# Side-chain changes in a minibinder for a SUKH-4 immunity protein

The target is the SUKH-4 immunity protein of a Streptosporangiaceae toxin-antitoxin system.

Target sequence: MTRATAQDFLWWEDFQSSLGISGFCFTLVAGLQPAEVLQRLAVNPDEPLQAEGYIEVGPAEGGSVIVEPAGYMGIMRDAVRPLSAGTVLASVHNNIDQHARFIYAADGKVITGLDPMFPDEPRWGAEPDRLLPDLEDLGLADEFDEDEEWQEPGEQFVEAALALAERCTGIRLTPEQVRGPLPYAASVAHLYEGRGGRPPALAC

Starting binder, 72 residues: DDDDDDDDEILEILDALLSAISNVLYPNAIDADDDDDAAVAALAAFFAQFGADELYRLYRRLKKMRHIIRRR

This is the structural model for those sequences.
């Protein structure tokens, strides 16, 4: 069985034009079923579903997938910390304003964070270089030599980040999961509002 | 030694600018510059007047400048 590469995610090209300007975020959580994911996010089951902070959650082999067609919850401290408690997660976020983040977290803390669009940016987290062999293999590493110049973004950085997320969690995001709907829908507007932010809303 | 001190001061300024722009664009996200700093807050209030495209272009230029200075 070969390790995931960007080629396993080329289907992403069909979806990128359909995502909103608030950006998408995909979060893969190992070892949790969707009901536990929703519980850790403090979703109120009595609250009616709303367009603000909208997410979908579904089961996958090895854990759960969270799809945010317009949002960035999966890169928020208040989501990453509870979701990764006792397990691992990986989140991939990108938007039309060229903001990109990859988060690998375990046991309630960020292990490695990076910008897959601009791999010359410093990595951060408790172990910023932990993923370096995979980053090099996937074309997400900043490799300098003595004649180093500014590097432009790779063409398939979302696809590479999704492959990295599978390497970190054992969970593969599929086009069917992105297309949806997944079995569970919820609002995480409270996570945005708790920090003074405004939850993005799905366009009607 | 004096050159090293100047570069460190410039890098601190660039980090504050990058943090302030990021706080305007994504106020709730996890970030490598997760500090509550009065100077960063003041800069973020200034940058809040700008459109997102302008802030992104400035962010990219500042990141490139930081990269160049780190190599000196």
């Amino acid at each position: 069985m070969t390790r995931a590469t960007a080629q396993d995610f080329l289907w992403w090209e069909d979806f990128q034009s359909s995502l909103g300007i608030s950006g998408f975020c995909f979060t893969l959580v190992a070892g949790l079923q969707p009901a536990e994911v929703l519980q850790r996010l403090a979703v109120n089951p009595d609250e009616p579903l709303q367009a603000e902070g909208y997410i979908e959650v579904g089961p996958a082999e090895g854990g759960s997938v969270i799809v945010e067609p317009a949002g960035y919850m999966g890169i928020m401290r208040d989501a990453v910390r509870p979701l990764s408690a006792g397990t691992v997660l990986a989140s991939v976020h990108n938007n039309i304003d060229q903001h990109a983040r990859f988060i690998y977290a375990a046991d309630g803390k960020v292990i490695t964070g990076l910008d897959p669009m601009f791999p010359d940016e410093p990595r951060w987290g408790a172990e910023p270089d932990r993923l370096l062999p995979d980053l090099e293999d996937l074309g997400l590493a900043d490799e300098f030599d003595e004649d180093e110049e500014w590097q432009e973004p790779g063409e398939q950085f979302v696809e590479a980040a999704l492959a990295l997320a599978e390497r970190c969690t054992g969970i593969r995001l599929t086009p069917e999961q992105v297309r949806g709907p997944l079995p569970y829908a919820a609002s995480v507007a409270h996570l945005y509002e708790g920090r003074g932010g405004r939850p993005p809303a799905l366009a009607c | 030694d004096d050159d090293d001190d100047d570069d460190d001061e410039i890098l601190e300024i660039l980090d504050a600018l990058l943090s302030a722009i990021s706080n305007v664009l994504y106020p709730n996200a996890i970030d490598a510059d997760d500090d509550d700093d009065a100077a960063v807050a003041a800069l973020a209030a200034f940058f809040a007047q700008f459109g997102a495209d302008e802030l992104y272009r400035l962010y990219r230029r500042l990141k490139k400048m930081r990269h160049i200075i780190r190599r000196r």

The binder initially meets the target in two places. A loop spanning binder residues 26 to 34 lies against target Tyr72, Ile75 and Trp124, while the binder's third helix runs past target Asp97, Asp115, Glu121 and Trp150.

All structures and binding outcomes here are computed, not measured. Each variant is made from, and compared with, the best design so far, called the reference.

## p.Tyr26Leu

Does p.Tyr26Leu improve predicted binding to the target?

Result: No, it is roughly neutral. Leucine keeps this loop position against target Tyr72 and His99, but cannot make tyrosine's hydrogen bond to target Asn95. Binder Tyr56 picks up that partner, which may compensate. The reference stands.

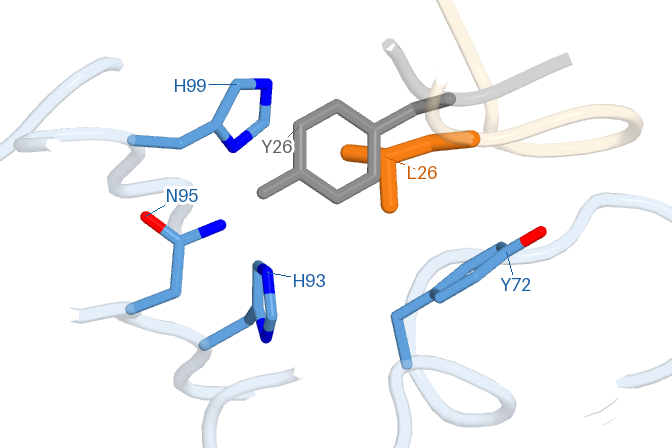
Position 26 in p.Tyr26Leu, with the old side chain gray, the new one orange, and target Tyr72, His93, Asn95 and His99 blue. These views use one predicted model apiece and draw its polar contacts as dashes; the discussion ignores those that don't recur across predictions.

## p.Ala29Gly

May I ask whether p.Ala29Gly reduces the binder's predicted hold on the target?

Result: Yes, the hold is reduced. Alanine's methyl group rests against target Tyr72 and Ile75. Glycine removes it and allows more backbone freedom, and either effect could matter. The variant has no reliable modelled placement, so this explanation is tentative. Ala29 stays.

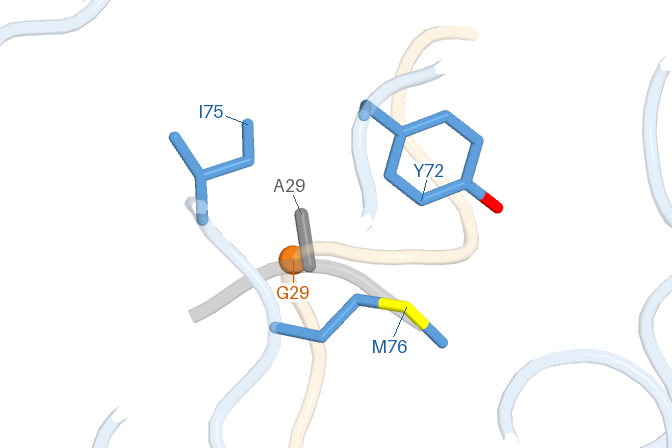
The p.Ala29Gly variant overlaid on the reference pose, with target Tyr72, Ile75 and Met76.

## p.Lys63Tyr

Which tag fits predicted binding for the p.Lys63Tyr variant: better, worse or tie?

Result: Tie. In the third helix, lysine forms a salt bridge with target Asp115. Tyrosine hydrogen-bonds to that residue and leans on target Phe118 and Glu121, apparently an even trade. Lys63 stays.

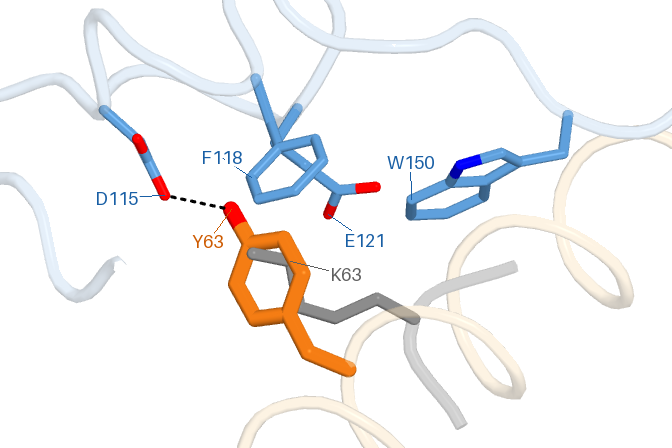
The p.Lys63Tyr change with target Asp115, Phe118, Glu121 and Trp150.

## p.Pro27Val and p.Lys63Asn

Does the variant combining p.Pro27Val and p.Lys63Asn gain or lose predicted affinity?

Result: It loses affinity. Binder Pro27 only grazes target Tyr72, but may stiffen the loop. Asparagine at 63 lacks the charge for the salt bridge to target Asp115. The variant's placement is uncertain, and neither change can be blamed individually. Both are dropped.

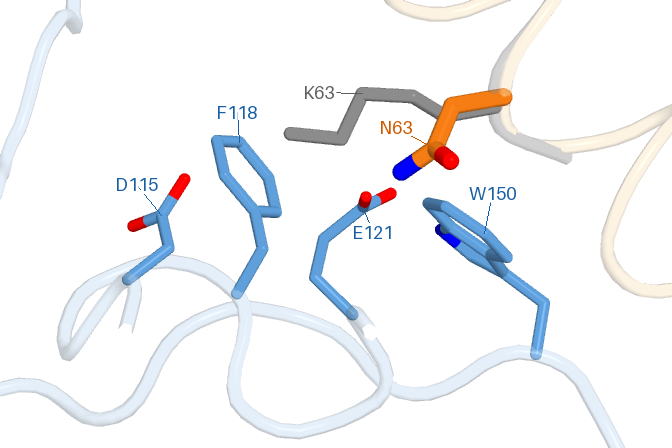
The p.Lys63Asn change, with the variant overlaid on the reference pose, beside target Asp115, Phe118, Glu121 and Trp150.

## p.Arg71Gln

Is p.Arg71Gln predicted to improve binding?

Result: No, it is roughly neutral. Arginine at the end of the third helix pairs with target Glu148, whereas glutamine finds no lasting partner. The salt bridge may be worth little, or a new hydrogen bond from binder Arg60 to target Gln98 may offset its loss. Arg71 stays.

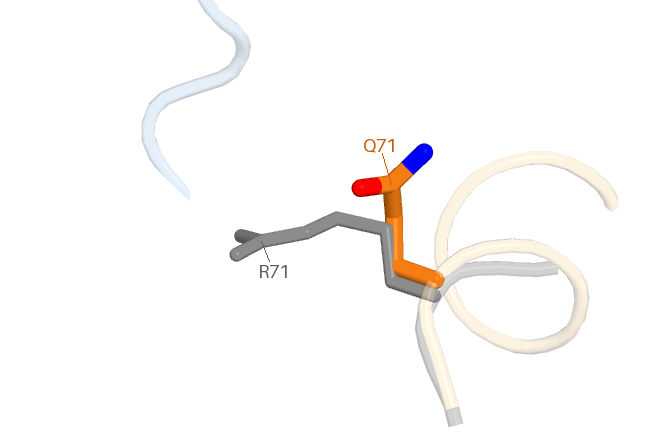
The p.Arg71Gln change, with the old binder overlaid on the new pose and no target residue close enough to draw.

## p.Arg61Glu

Does p.Arg61Glu loosen the predicted hold on the target?

Result: No, the hold becomes firmer. Neither side chain at this helix position touches the target consistently, so local contacts do not explain the gain.

The charge reversal may act indirectly, since the binder's loop resettles. Its Asp31 gains a salt bridge to target Arg101, and its Asn28 a hydrogen bond to the backbone of target Arg195, while some nonpolar contacts disappear. This variant becomes the reference.

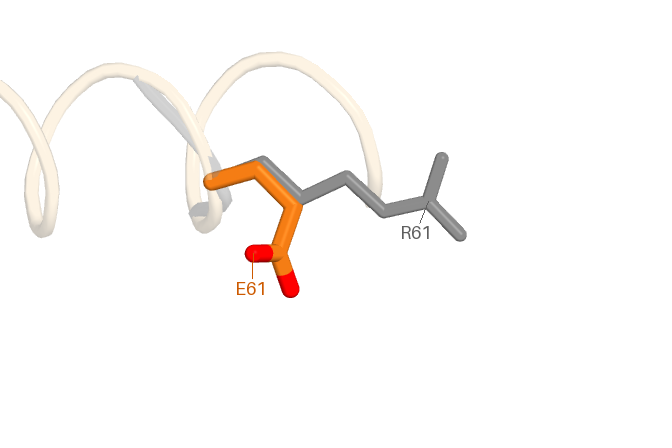
The p.Arg61Glu change, with the old binder overlaid on the new pose and no target residue within drawing range.

## p.Ile30Met

Is the p.Ile30Met variant predicted to be better, worse or tied?

Result: Tied. Isoleucine sits among target Ile75, Arg77, Val80, Val110 and Trp124, with a backbone-to-backbone hydrogen bond to Ile75. Methionine keeps that bond and reaches target Met76 and Ile103, without evident benefit. This largely hydrophobic pocket seems to accept either shape. Ile30 stays.

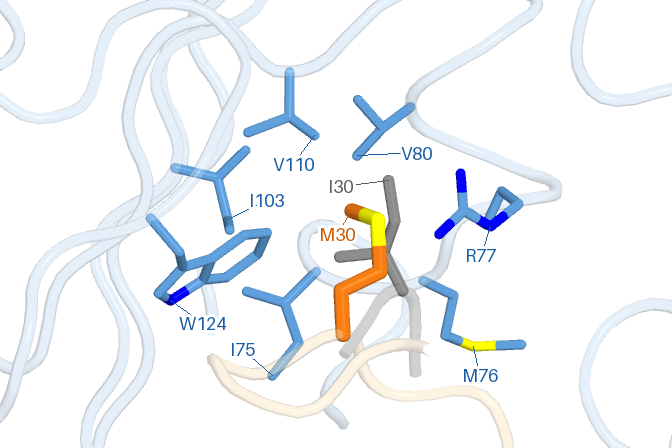
The p.Ile30Met change among target Ile75, Met76, Arg77, Val80, Ile103, Val110 and Trp124.

## p.Arg71Gln alongside Glu61

With binder Glu61 now present, does p.Arg71Gln gain or lose predicted affinity?

Result: Neither; affinity is about the same. Here arginine lies against target Phe144, and glutamine again makes no persistent contact. A second tie suggests that this helix end contributes little. The reference stands.

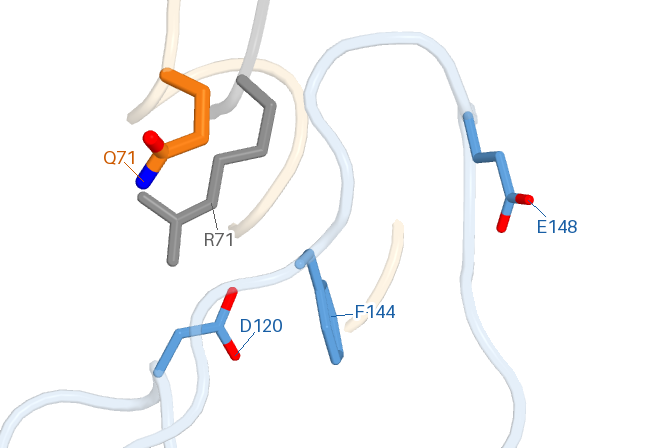
The p.Arg71Gln change with target Asp120, Phe144 and Glu148.

## p.Tyr56Trp

Does p.Tyr56Trp improve modelled binding?

Result: Yes. In the third helix, tyrosine hydrogen-bonds to target Asn95 and rests on target Asp97 and His99. Tryptophan gives up the bond but keeps the other contacts, and its broader ring plausibly covers this surface better. Binder Tyr26 also gains a hydrogen bond to target His93. This variant becomes the reference.

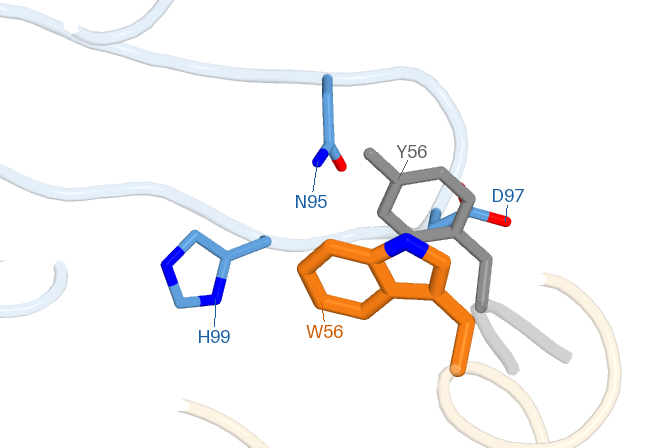
The p.Tyr56Trp change with target Asn95, Asp97 and His99.

## p.Ile30Leu

Might p.Ile30Leu reduce how well the binder is predicted to hold on?

Result: No, the hold is essentially unaffected. Leucine touches the same pocket residues and preserves the backbone bond to target Ile75. As with methionine, hydrophobic bulk appears to matter more than branching. Ile30 stays.

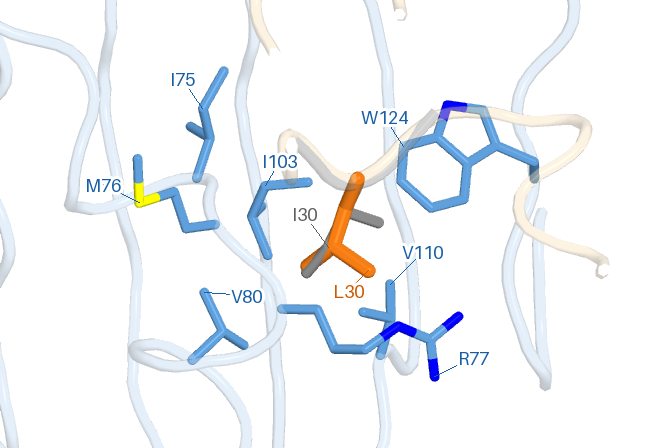
The p.Ile30Leu change among target Ile75, Met76, Arg77, Val80, Ile103, Val110 and Trp124.

## p.Tyr26Gln and p.Lys64Met

How should predicted binding be tagged for p.Tyr26Gln together with p.Lys64Met: better, worse or tie?

Result: Better, by a large margin. Glutamine at 26 keeps tyrosine's contact with target Tyr72 and hydrogen bond to target His93, leaves target Ile75, and swaps a bond to target Asn95 for one to target His99. Its flexible amide may suit these histidines. In the helix, Lys64 lies on target Trp150, whereas methionine only brushes target Gln98 and Pro153.

Elsewhere, binder Asn28 gains a hydrogen bond to target Tyr72, and binder Tyr59 one to target His99. Neither change is tested alone, so the credit belongs to the pair. Both enter the reference.

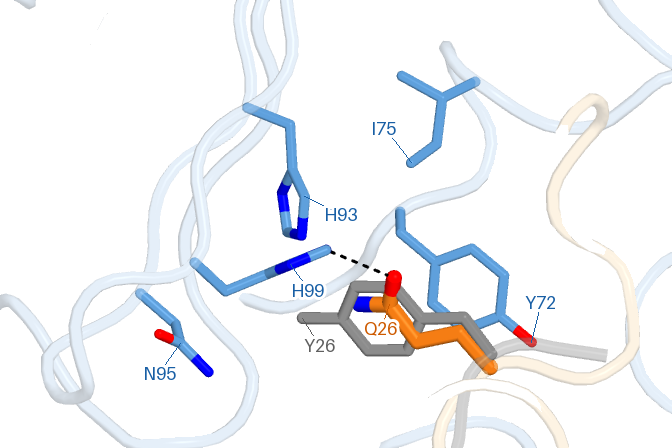
The p.Tyr26Gln change with target Tyr72, Ile75, His93, Asn95 and His99.

## p.Asp53Glu

Can you tell whether the p.Asp53Glu variant gains or loses predicted affinity?

Result: Neither; affinity is about unchanged. Glutamate's extra methylene turns this helix residue's glancing contact with target Ile21 into a fuller one, evidently too little to matter. Asp53 stays.

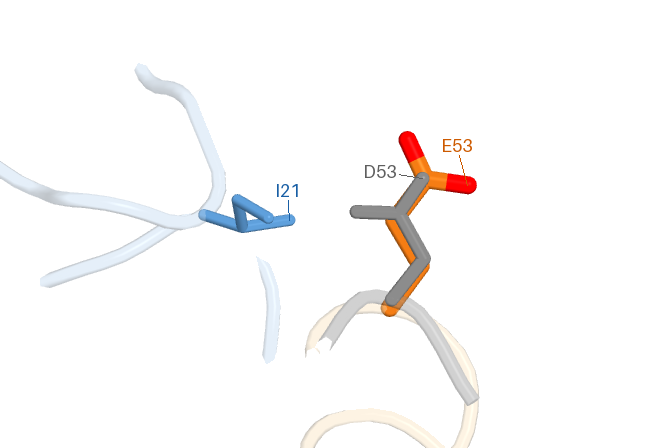
The p.Asp53Glu change beside target Ile21.

## p.Ala29Asn

Does p.Ala29Asn improve predicted binding?

Result: No, it makes binding worse. Alanine's contacts with target Tyr72 and Ile75 give way to a backbone hydrogen bond to target Arg77. Neighbouring binder Asn28 loses its bonds to target Tyr72 and Tyr192 and turns toward target Asp78. A larger, polar group seems to displace the loop. Ala29 stays.

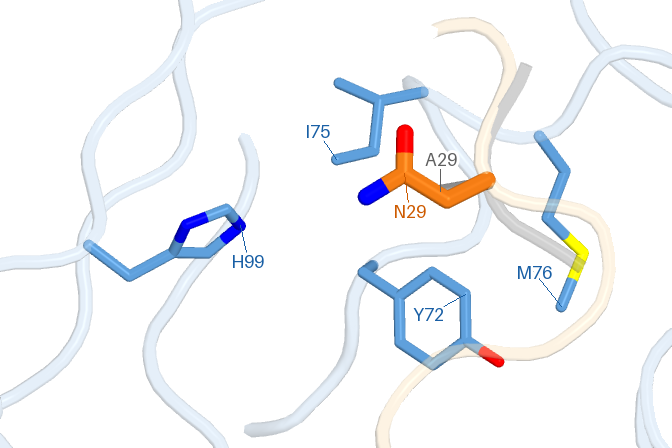
The p.Ala29Asn change with target Tyr72, Ile75, Met76 and His99.

## p.Asn28Gly

May I ask whether p.Asn28Gly weakens the modelled hold?

Result: Yes, the hold is reduced. This loop asparagine touches target Met76 and hydrogen-bonds to target Tyr72 and the backbone of target Tyr192 and Arg195. Glycine offers only a backbone bond to target Arg77, and binder Ile30 and Asp31 both leave target Trp124. The amide probably anchors the loop, so Asn28 stays.

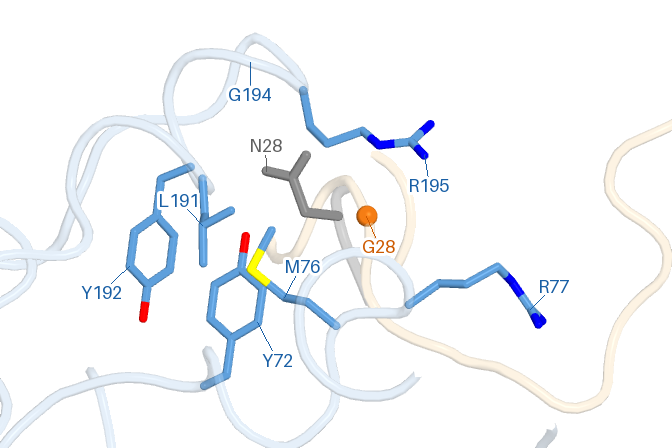
The p.Asn28Gly change with target Tyr72, Met76, Arg77, Leu191, Tyr192, Gly194 and Arg195.

## p.Lys63Arg

Which tag does the prediction give p.Lys63Arg: better, worse or tie?

Result: Worse. Both side chains form salt bridges with target Asp115 and Glu121, touch target Phe118 and sit near the like-charged target Arg101. These contacts do not explain the loss, and bulk alone is doubtful because tyrosine tied earlier. Farther away, binder Asn28 loses its bonds to target Tyr72 and Tyr192, which may contribute. Lys63 stays.

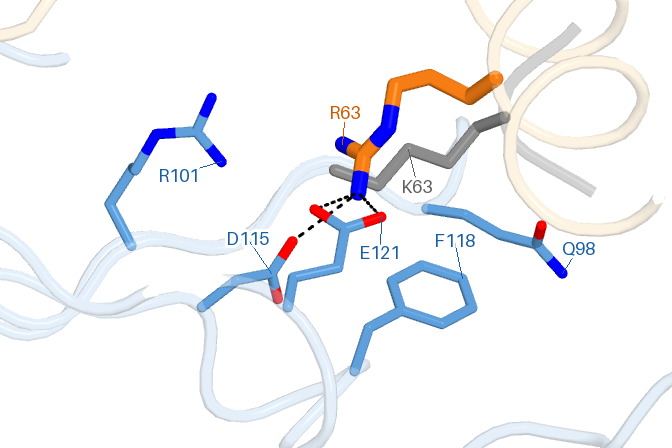
The p.Lys63Arg change with target Gln98, Arg101, Asp115, Phe118 and Glu121.

## p.Arg72His

Is the p.Arg72His variant expected to gain or lose affinity?

Result: Neither; predicted affinity is about the same. This is the binder's last residue, and neither side chain settles against the target, which fits the tie. The reference stands.

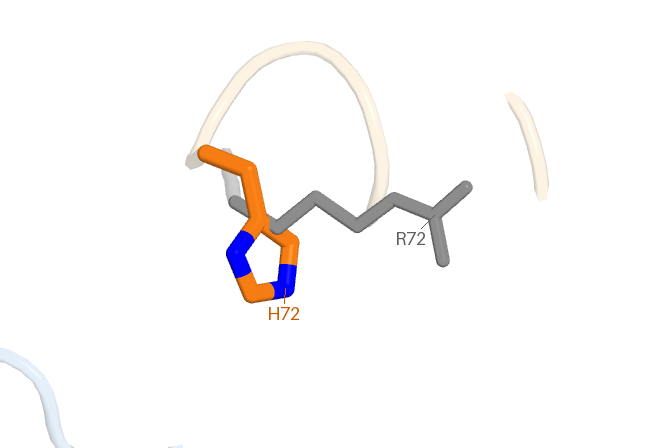
The p.Arg72His change, with no target residue near enough to draw.

## p.Trp56His

Does p.Trp56His improve computed binding?

Result: No, it makes binding far worse. Tryptophan now spans target Ile21, Asn95, Asp97 and His99. The smaller histidine keeps Ile21 and hydrogen-bonds to Asp97, but leaves Asn95 and His99. Binder Asn28 also loses its bonds to target Tyr72 and Tyr192. Taken with the tyrosine comparison, this suggests that ring area matters more here than a hydrogen bond. Trp56 stays.

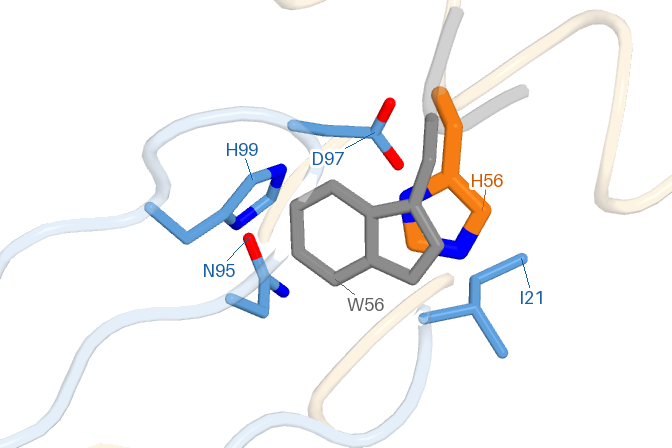
The p.Trp56His change with target Ile21, Asn95, Asp97 and His99.

## p.Ala29Ser

Does p.Ala29Ser reduce the predicted hold on the target?

Result: Yes, the hold is reduced. Serine adds only a hydroxyl, yet behaves like asparagine: it leaves target Tyr72 and Ile75, bonds through its backbone to target Arg77, and binder Asn28 shifts toward target Asp78. Since glycine also fares worse, a small nonpolar group seems the best fit. Ala29 stays.

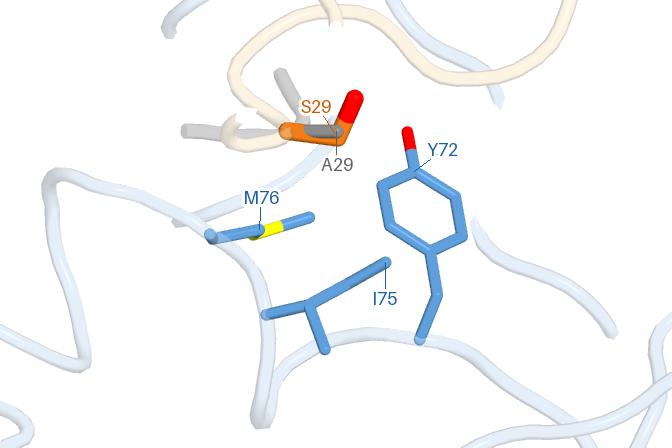
The p.Ala29Ser change with target Tyr72, Ile75 and Met76.

## The final design

The best design carries p.Tyr26Gln, p.Tyr56Trp, p.Arg61Glu and p.Lys64Met. It is predicted to bind far better than the starting binder, with a confidently modelled interface.

Final sequence: DDDDDDDDEILEILDALLSAISNVLQPNAIDADDDDDAAVAALAAFFAQFGADELWRLYRELKMMRHIIRRR

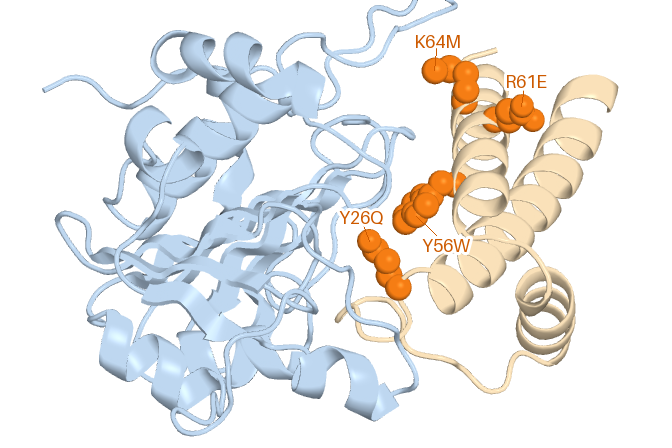
The final complex, with the target pale blue, the binder pale orange and side chains that differ from the start as orange spheres.

## What this target wants

In the binder's loop, the predictions favor asparagine at 28, bonded to target Tyr72 and the Tyr192 and Arg195 backbone, and alanine at 29 against target Ile75. Position 30 suits a sizeable hydrophobic side chain, whether isoleucine, leucine or methionine. Glutamine at 26, facing target His93 and His99, is supported only together with methionine at 64.

In the third helix, they favor a broad aromatic ring at 56 and lysine at 63 beside target Asp115 and Glu121, although tyrosine ties there in the starting binder. Glutamate is preferred to arginine at 61, apparently indirectly. Positions 53, 71 and 72 tolerate the changes tried.

The predictions disfavor glycine at 28 or 29, polar side chains at 29, histidine at 56, arginine at 63, and valine at 27 combined with asparagine at 63. Several weaker variants share the loss of binder Asn28's hydrogen bonds, so that anchor is worth checking even after a distant change.